The site on this SRPBCC domain-containing protein from Bacteroidota posed a problem of mixed chemistry. Its strands and loops exposed aromatic and aliphatic side chains among threonines, backbone polar groups and charges of both signs, so a binder had to cover nonpolar surface while accommodating its polar neighbours.

Target sequence: MRKVDVHILIKTDPAGVIRAFTDPSLLRDWWSVEKSFIELRTGGLYTLAWQVTAQGIGYITTGIIHSYHPEAELVIGNLLYINAEKPFLGPMTLRVKATGTDGGSILYLCQEGYLEGEVWEWYYHSVQEAWPEVLRGLKGYLEARPA

Starting binder, a helical miniprotein of 94 residues: MSEIEVEDEIFDKFEEKSAENGISPEVENVFEGLVFKQVGKFVNGEISVEEVLEELREYDVDEVLERFGISEEEWDDALEVLAEVLREVEEERR

Modelled complex:
């Protein structure tokens, strides 16, 4: 089964890394998430939306929190990607893990569960290109913040 | 109550009633994802309960059921629960 994964060192503590994926104001700042609904507990909903306009929402990612440890990990299962043209992709799993080091934290991110088909190939390659860039943005964001 | 707070109330109520009716969190998640944008329009008074539910009809339901392991019965039950929640919220705001 195919996956996209990235490791990156970020000079902040593990809790700061995990909070970047769970705090709506941080998600807006570093990832441009314009609307969200997040219930921080196992079984809670994890929904992020981008390109929110008067005409609608450009795309949505939503799933179920399978594991949440505020200083270590966030695992989202039953993950769906929904685009404005009604592409329906899922179920997938997103794993975010932060491990403390002498230099800060190593963030490991893994998205898996890609199926077969033309839309899936487009999505897989899009995400494969995007995650490294997105996480470099996160690194810059978190390292510029006061402790 | 802000519009964001009303949207959150809808999803909280849907979660509660889904659990009461034996609807799995996975089915609840699929429904919430598929109607997330339409619920915002509903709260603003731009569309009706029926228009929110019509969004679900535009998906290939058989494919959704297969991909997520959802039975037709569970899908139908979730539709009824979502409609009930939306109608309750609509009634409360009159």
């Amino acid at each position: 089964m195919r996956k996209v994964d990235v490791h990156i060192l970020i000079k902040t503590d593990p809790a700061g890394v995990i909070r970047a994926f769970t705090d709506p104001s941080l998600l807006r700042d570093w990832w441009s998430v314009e609307k969200s609904f997040i219930e921080l507990r196992t079984g809670g909903l994890y929904t992020l939306a981008w390109q929110v306009t008067a005409q609608g929402i450009g795309y949505i990612t939503t799933g179920i929190i399978h594991s949440y440890h505020p200083e270590a990990e966030l695992v989202i299962g039953n993950l769906l990607y929904i685009n404005a043209e009604k592409p329906f992709l899922g179920p997938m799993t997103l794993r975010v893990k932060a491990t403390g080091t002498d230099g800060g934290s190593i963030l490991y991110l893994c998205q898996e569960g890609y199926l077969e088909g033309e839309v899936w190939e487009w999505y897989y390659h899009s995400v494969q290109e995007a995650w490294p860039e997105v996480l470099r943005g996160l690194k810059g964001y978190l390292e510029a913040r006061p402790a | 109550m802000s519009e964001i707070e009303v949207e959150d109330e809808i999803f909280d109520k849907f979660e509660e009633k889904s659990a009461e009716n034996g609807i799995s969190p996975e089915v609840e998640n699929v429904f919430e994802g598929l109607v997330f944008k339409q619920v915002g329009k509903f709260v603003n008074g731009e569309i009706s309960v029926e228009e929110v539910l019509e969004e679900l009809r535009e998906y290939d339901v058989d494919e959704v059921l297969e991909r997520f392991g959802i039975s037709e019965e569970e899908w139908d039950d979730a539709l009824e629960v979502l409609a009930e929640v939306l109608r309750e919220v609509e009634e409360e705001r009159r």

All structures and outcomes were computed, with binding judged from models of the complex rather than measured. Each mutant was made from, and compared with, the working design, the best binder up to that point.

## Mutant 1: R67Y

With R67Y in the binder, the complex was predicted to be much less stable. Arg67, in helix 4, had rested against the target's Phe88 and hydrogen-bonded to its backbone. The mutant could not be placed reliably, perhaps because a rigid ring cannot follow this loop as a flexible arginine can.

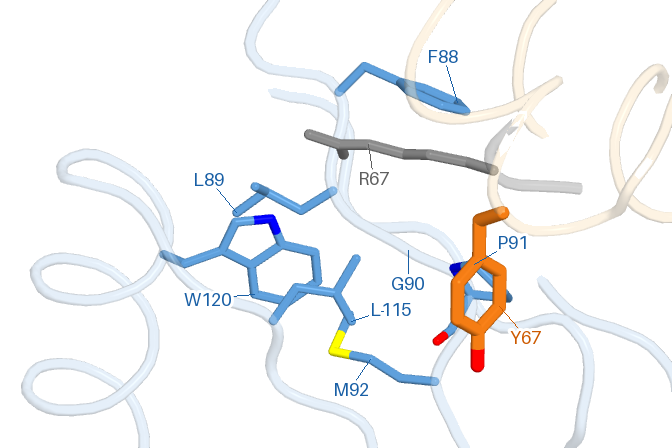
R67Y laid onto the earlier pose near target Phe88, Gly90 and Pro91, with the old side chain gray, the new one orange and target residues blue. Here and below, any dashes link polar atoms that lie close in one sampled model; only those that persist from model to model count as bonds in the text.

## Mutant 2: L34V

L34V greatly weakened predicted binding. Leu34, in helix 2, had touched the target's Ile82, and no dependable complex emerged with valine. The shorter, β-branched side chain may have lacked reach or suited the helix less well.

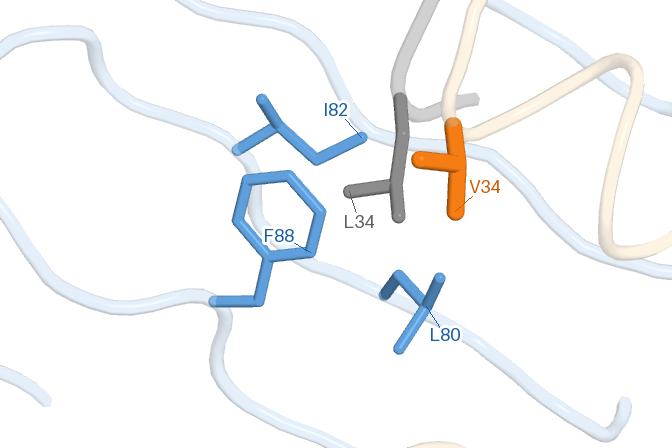
L34V near target Leu80, Ile82 and Phe88.

## Mutant 3: E15D and E26Q

Together, E15D and E26Q were a computed loss for binding. Glu15, in helix 1, had formed a salt bridge with target Arg41 while lying near the like-charged Glu39. Glu26, in helix 2, had contacted target Asn78, partly through a backbone hydrogen bond. Aspartate might fall short of the arginine, but the mutant's placement was uncertain and neither change was isolated.

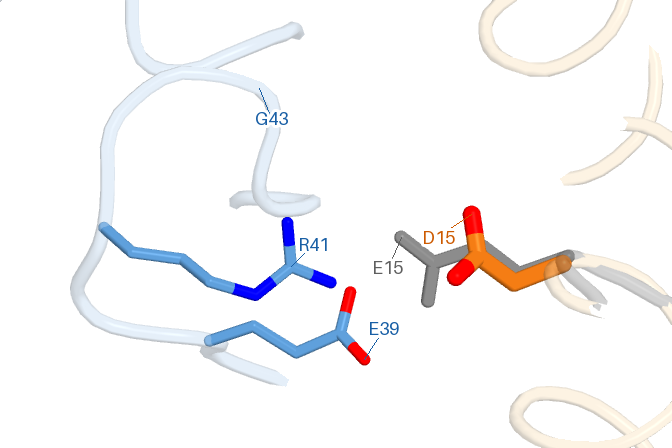
E15D laid onto the earlier pose near target Glu39 and Arg41.

## Mutant 4: F36M

The F36M mutant had a far lower predicted affinity than the working design. From helix 2, Phe36 had nestled among the target's Lys35, Phe37, Thr47, Ala49, Ile57 and Ile60. Methionine gave no trustworthy binding geometry, suggesting that this patch called for a broad, flat ring as well as hydrophobicity.

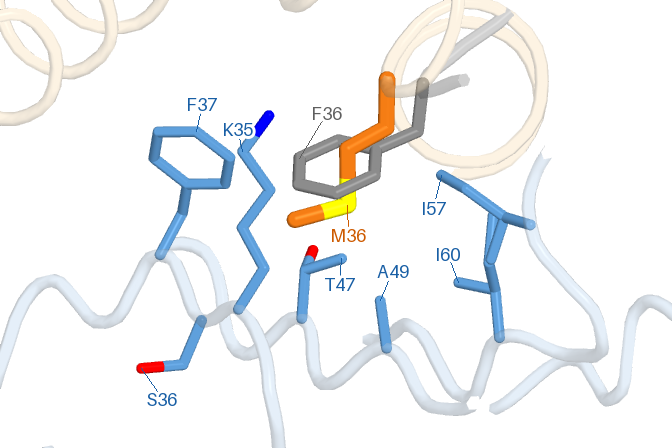
F36M among target Lys35, Phe37, Thr47, Ala49, Ile57 and Ile60.

## Mutant 5: D12E, F36Y and F68H

Adding D12E, F36Y and F68H was expected to destabilize the complex severely. Asp12, in helix 1, had lain near target Glu39, and glutamate kept that like charge. Tyrosine added a hydroxyl to the binder's Phe36, while histidine put a polar ring where Phe68, in helix 4, had met target Asn78, Leu80, Phe88, Gly90 and Pro91. The model was too uncertain to assign the loss to any one change.

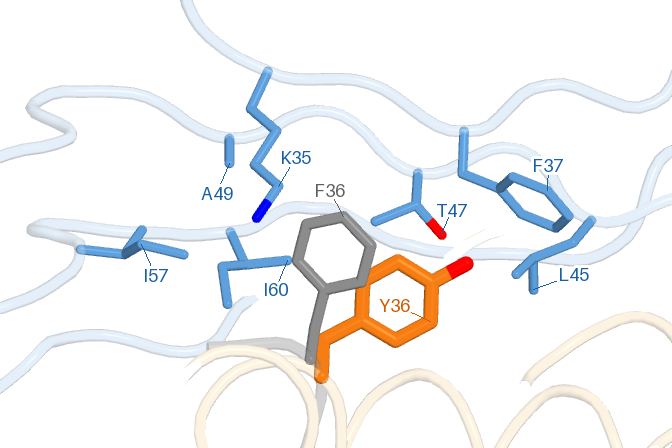
F36Y laid onto the earlier pose near target Lys35, Phe37, Thr47 and Ile60.

## Mutant 6: F68M

F68M strengthened modelled binding and entered the working design. Of the phenylalanine's partners on the target, Met68 retained only Asn78 and Pro91, and the binder's Arg67 lost its hydrogen bond to target Phe88. In exchange, helix 2 made new contacts: Glu28 with target Leu45, Asn29 with Thr62, and Glu32 with Phe37. A flexible nonpolar side chain may have let the binder settle more closely onto the strands.

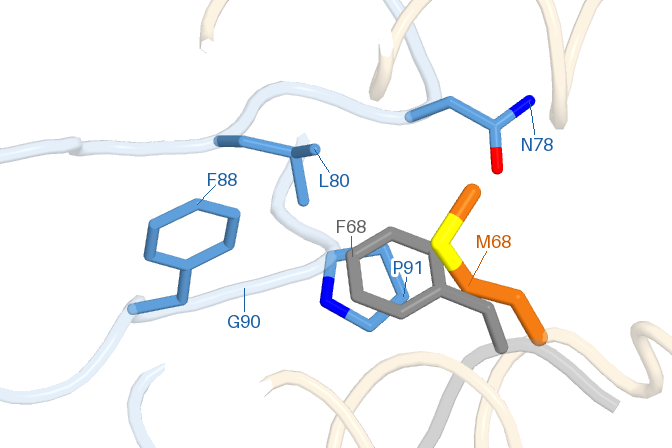
F68M near target Asn78, Leu80, Phe88 and Pro91.

## Mutant 7: E7M and K37L

The combination of E7M and K37L was a large predicted loss. Glu7, in helix 1, had formed a salt bridge with target Lys35, whereas methionine found no lasting partner. In helix 2, Lys37 had touched target Ile60, and leucine touched Ile57 instead.

The binder's Glu3 took over the salt bridge, and Asn29 exchanged its hydrogen bond to target Thr62 for one to the Gly43 backbone. The binder's Glu32 approached the like-charged target Glu39, while Glu26 and Glu28 left target Ile64 and Leu45, respectively. The interface appeared to have shifted unfavorably.

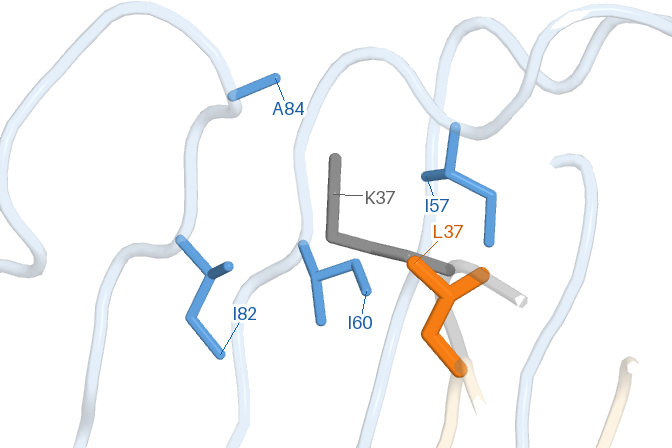
K37L near target Ile57, Ile60 and Ile82.

## Mutant 8: G40P

For the G40P mutant, computed affinity fell below that of the working design. Both glycine and proline only grazed target Lys35, so contacts did not explain the result. Proline lacks a backbone NH and may have strained helix 2.

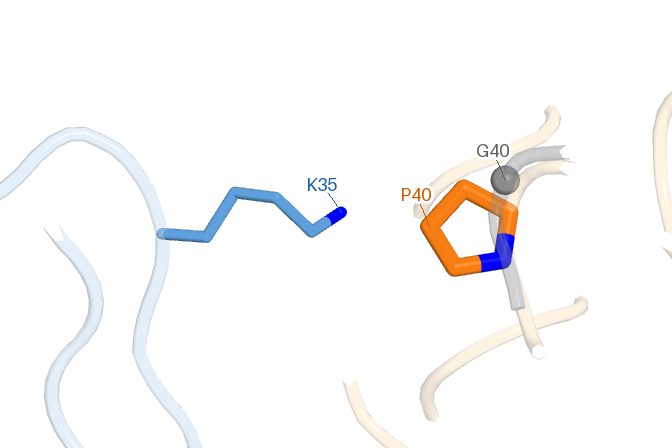
G40P near target Lys35.

## Mutant 9: E7M

With E7M alone, the modelled complex was far less stable. Neutral methionine could not preserve the salt bridge to target Lys35, and the binder no longer docked convincingly. This isolated change suggested that the charge pair helped to position helix 1.

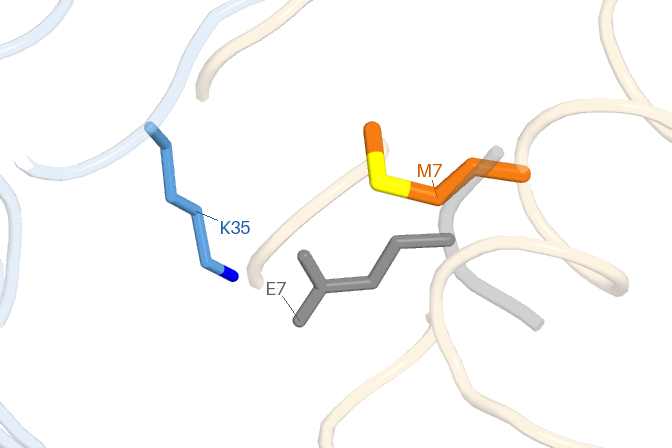
E7M near target Lys35.

## Mutant 10: E7M, F36M and K37L

E7M, F36M and K37L together sharply weakened predicted binding. They removed the charge facing target Lys35, the ring beside target Phe37 and the lysine against target Ile60, leaving no reliable arrangement. E7M and F36M had each been damaging alone, so little could be inferred about K37L.

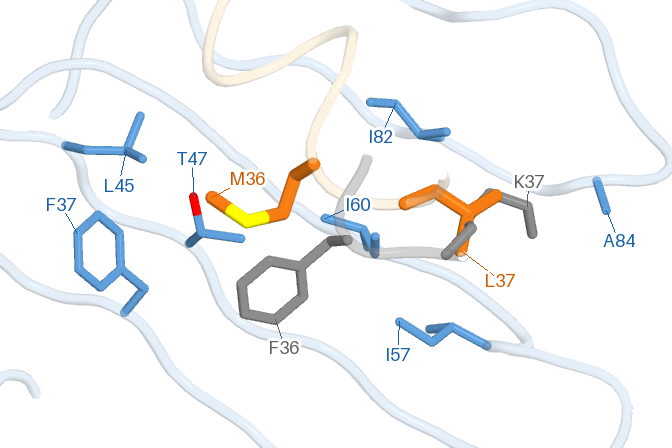
F36M and K37L near target Phe37, Thr47, Ile57 and Ile60.

## Mutant 11: E7Q and E28G

E7Q with E28G was a heavy loss for computed binding. Glutamine kept the size of Glu7 but not the charge that paired with target Lys35. Glycine removed the side chain that had touched target Leu45 and probably loosened helix 2. Either could have accounted for the poorly defined complex.

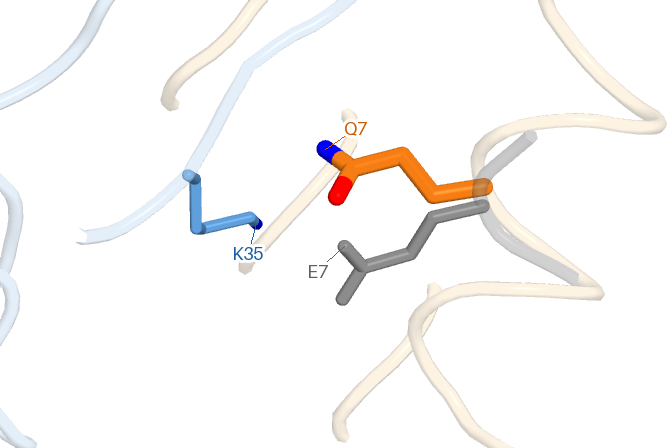
E7Q laid onto the earlier pose near target Lys35.

## Mutant 12: E32L, L34R and R67M

The mutant carrying E32L, L34R and R67M had a much lower expected affinity. In the working design, Glu32 lay against target Phe37 and Leu45 and hydrogen-bonded to Thr47. The binder's Leu34 now met target Phe88, and Arg67 touched target Leu115 and bonded to the Gly90 backbone. The changes removed both hydrogen-bonding side chains and put a charge at a nonpolar contact. No credible complex remained to separate these effects.

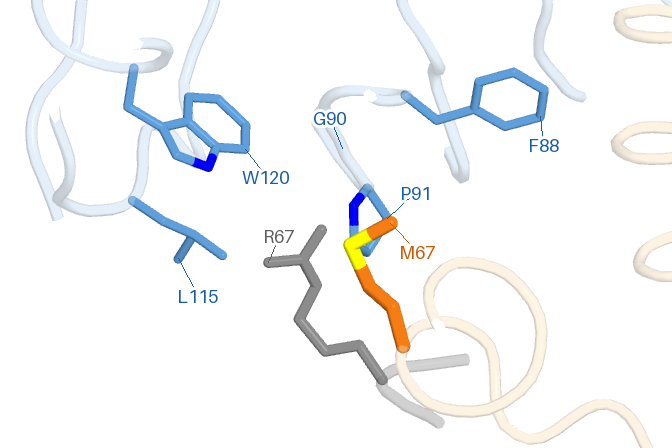
R67M near target Phe88, Gly90 and Leu115.

## Mutant 13: E26T and E32Y

Given E26T and E32Y, the complex was predicted to lose much of its stability. Glu26 had leaned on target Ile64, but threonine only brushed Ile64 and Asn78. Tyr32 kept the contacts with target Phe37 and Leu45 without the hydrogen bond to Thr47. The binder's Phe36 also lost target Ser36 and Thr47, and Val61 lost target Phe88. The bulky tyrosine may have propped helix 2 away from the strands, although it was not tested alone.

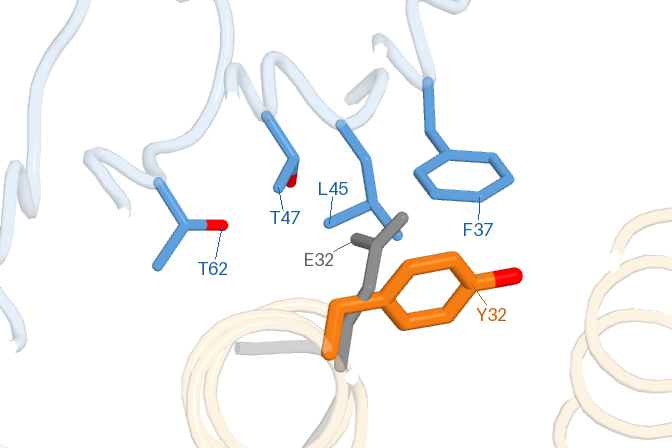
E32Y near target Phe37, Leu45 and Thr47.

## Mutant 14: E32L and G33M

E32L and G33M greatly weakened modelled binding, and the binder's position became uncertain. Leucine could not keep the hydrogen bond from Glu32 to target Thr47. Gly33 had sat just within reach of target Ile60, Thr62 and Ile82, possibly leaving too little room for methionine. The two effects were not separated.

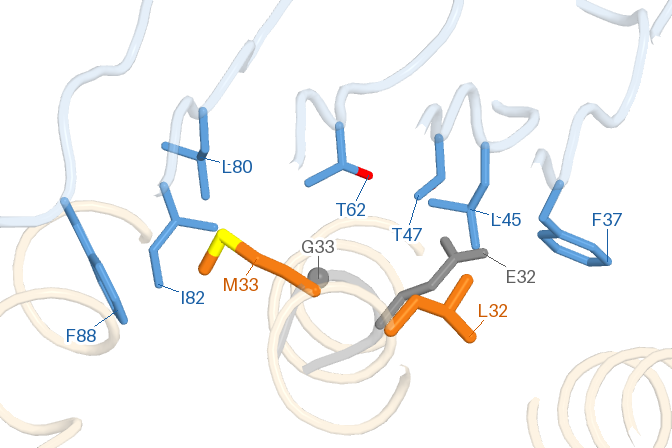
G33M and E32L near target Phe37, Leu45, Thr62 and Ile82.

## Mutant 15: F11M, P25D and V64I

F11M, P25D and V64I amounted to a large predicted loss. Phe11, in helix 1, had met target Phe37; Pro25, in helix 2, had skimmed target Leu45 and Ile64; and Val64, in helix 4, had touched target Phe88. Losing a ring, adding charge near nonpolar groups or enlarging a snug side chain could each have mattered, but no dependable structure distinguished them.

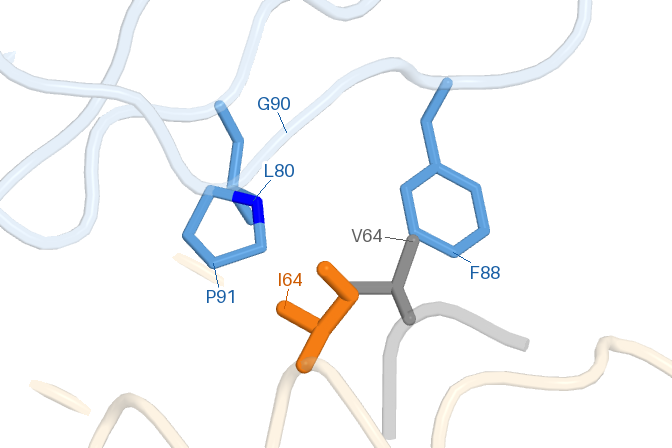
V64I near target Leu80, Phe88 and Pro91.

## Mutant 16: D12Y, E26L and E32I

The mutant with D12Y, E26L and E32I had a far higher predicted affinity and became the working design. Tyr12 removed a like charge near target Glu39 and reached Phe37. Leu26 lay against target Asn78 rather than Ile64. Ile32 gave up the hydrogen bond to target Thr47 but made contact with Phe37, Leu45 and Thr47. The binder's Asn29 gained a hydrogen bond to the target's Thr62 backbone, and Lys37 touched target Ile57.

Replacing three carboxylates probably eased repulsion and the cost of burying charge, though no single change could be credited. The losses with Leu32 and Tyr32 had involved other changes, so a specific need for isoleucine was not established.

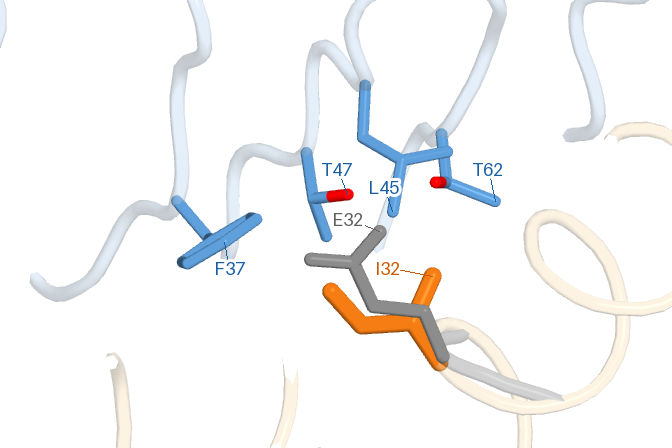
E32I near target Phe37, Leu45 and Thr47.

## Mutant 17: F36Y and K37N

With F36Y and K37N, the computed complex was more stable, and both changes were kept. Tyr36 retained contact with target Lys35, Thr47, Ala49, Ile57 and Ile60. It lost target Phe37 and a backbone hydrogen bond with Lys35, but bonded to the Ser36 backbone. Where Lys37 had only touched target Ile57, Asn37 also met Gly56 and bonded to the Ile57 backbone. Tyr59, in a binder loop, gained contact with target Phe88.

Both new side chains plausibly satisfied exposed backbone groups, although their contributions were not separated. The result also suggested that F36Y had not by itself caused the loss in mutant 5.

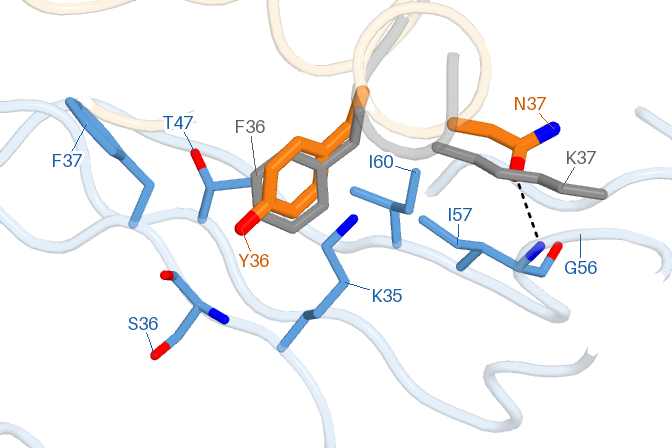
F36Y and K37N near target Lys35, Ser36, Gly56 and Ile57.

## The final design

Mutant 17 was the best design overall, carrying D12Y, E26L, E32I, F36Y, K37N and F68M. Its interface was modelled with confidence, and its predicted binding far exceeded that of the starting binder.

Final sequence: MSEIEVEDEIFYKFEEKSAENGISPLVENVFIGLVYNQVGKFVNGEISVEEVLEELREYDVDEVLERMGISEEEWDDALEVLAEVLREVEEERR

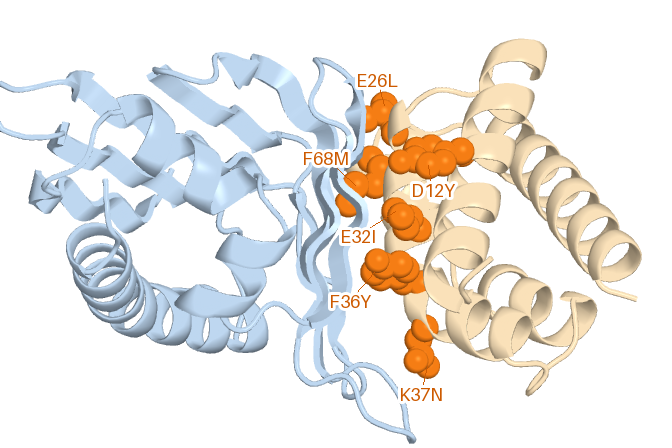
The final complex, with the target pale blue, the binder pale orange and side chains that differ from the start as orange spheres.

## What the predictions favored

Helix 2 carried the centre of the interface. The predictions favored an aromatic ring at binder position 36 and, as parts of combined changes, aliphatic residues at 26 and 32 and a neutral hydrogen-bonding residue at 37. The binder's Asn29, never varied, bonded to target Thr62, Gly63 and Asn78.

On one flank, the models favored an acid at binder position 7 for target Lys35, with rings at 11 and 12 against target Phe37. On the other, they favored flexible methionine at 68 and retention of Leu34 and Arg67, near the target's Phe88 loop.

The clearest changes to avoid, each a predicted loss alone, were methionine at 7 or 36, valine at 34, proline at 40 and tyrosine at 67. Combined changes also cautioned, less firmly, against bulk at 32 or 33, an acid at 12, and charge at 25 or 34.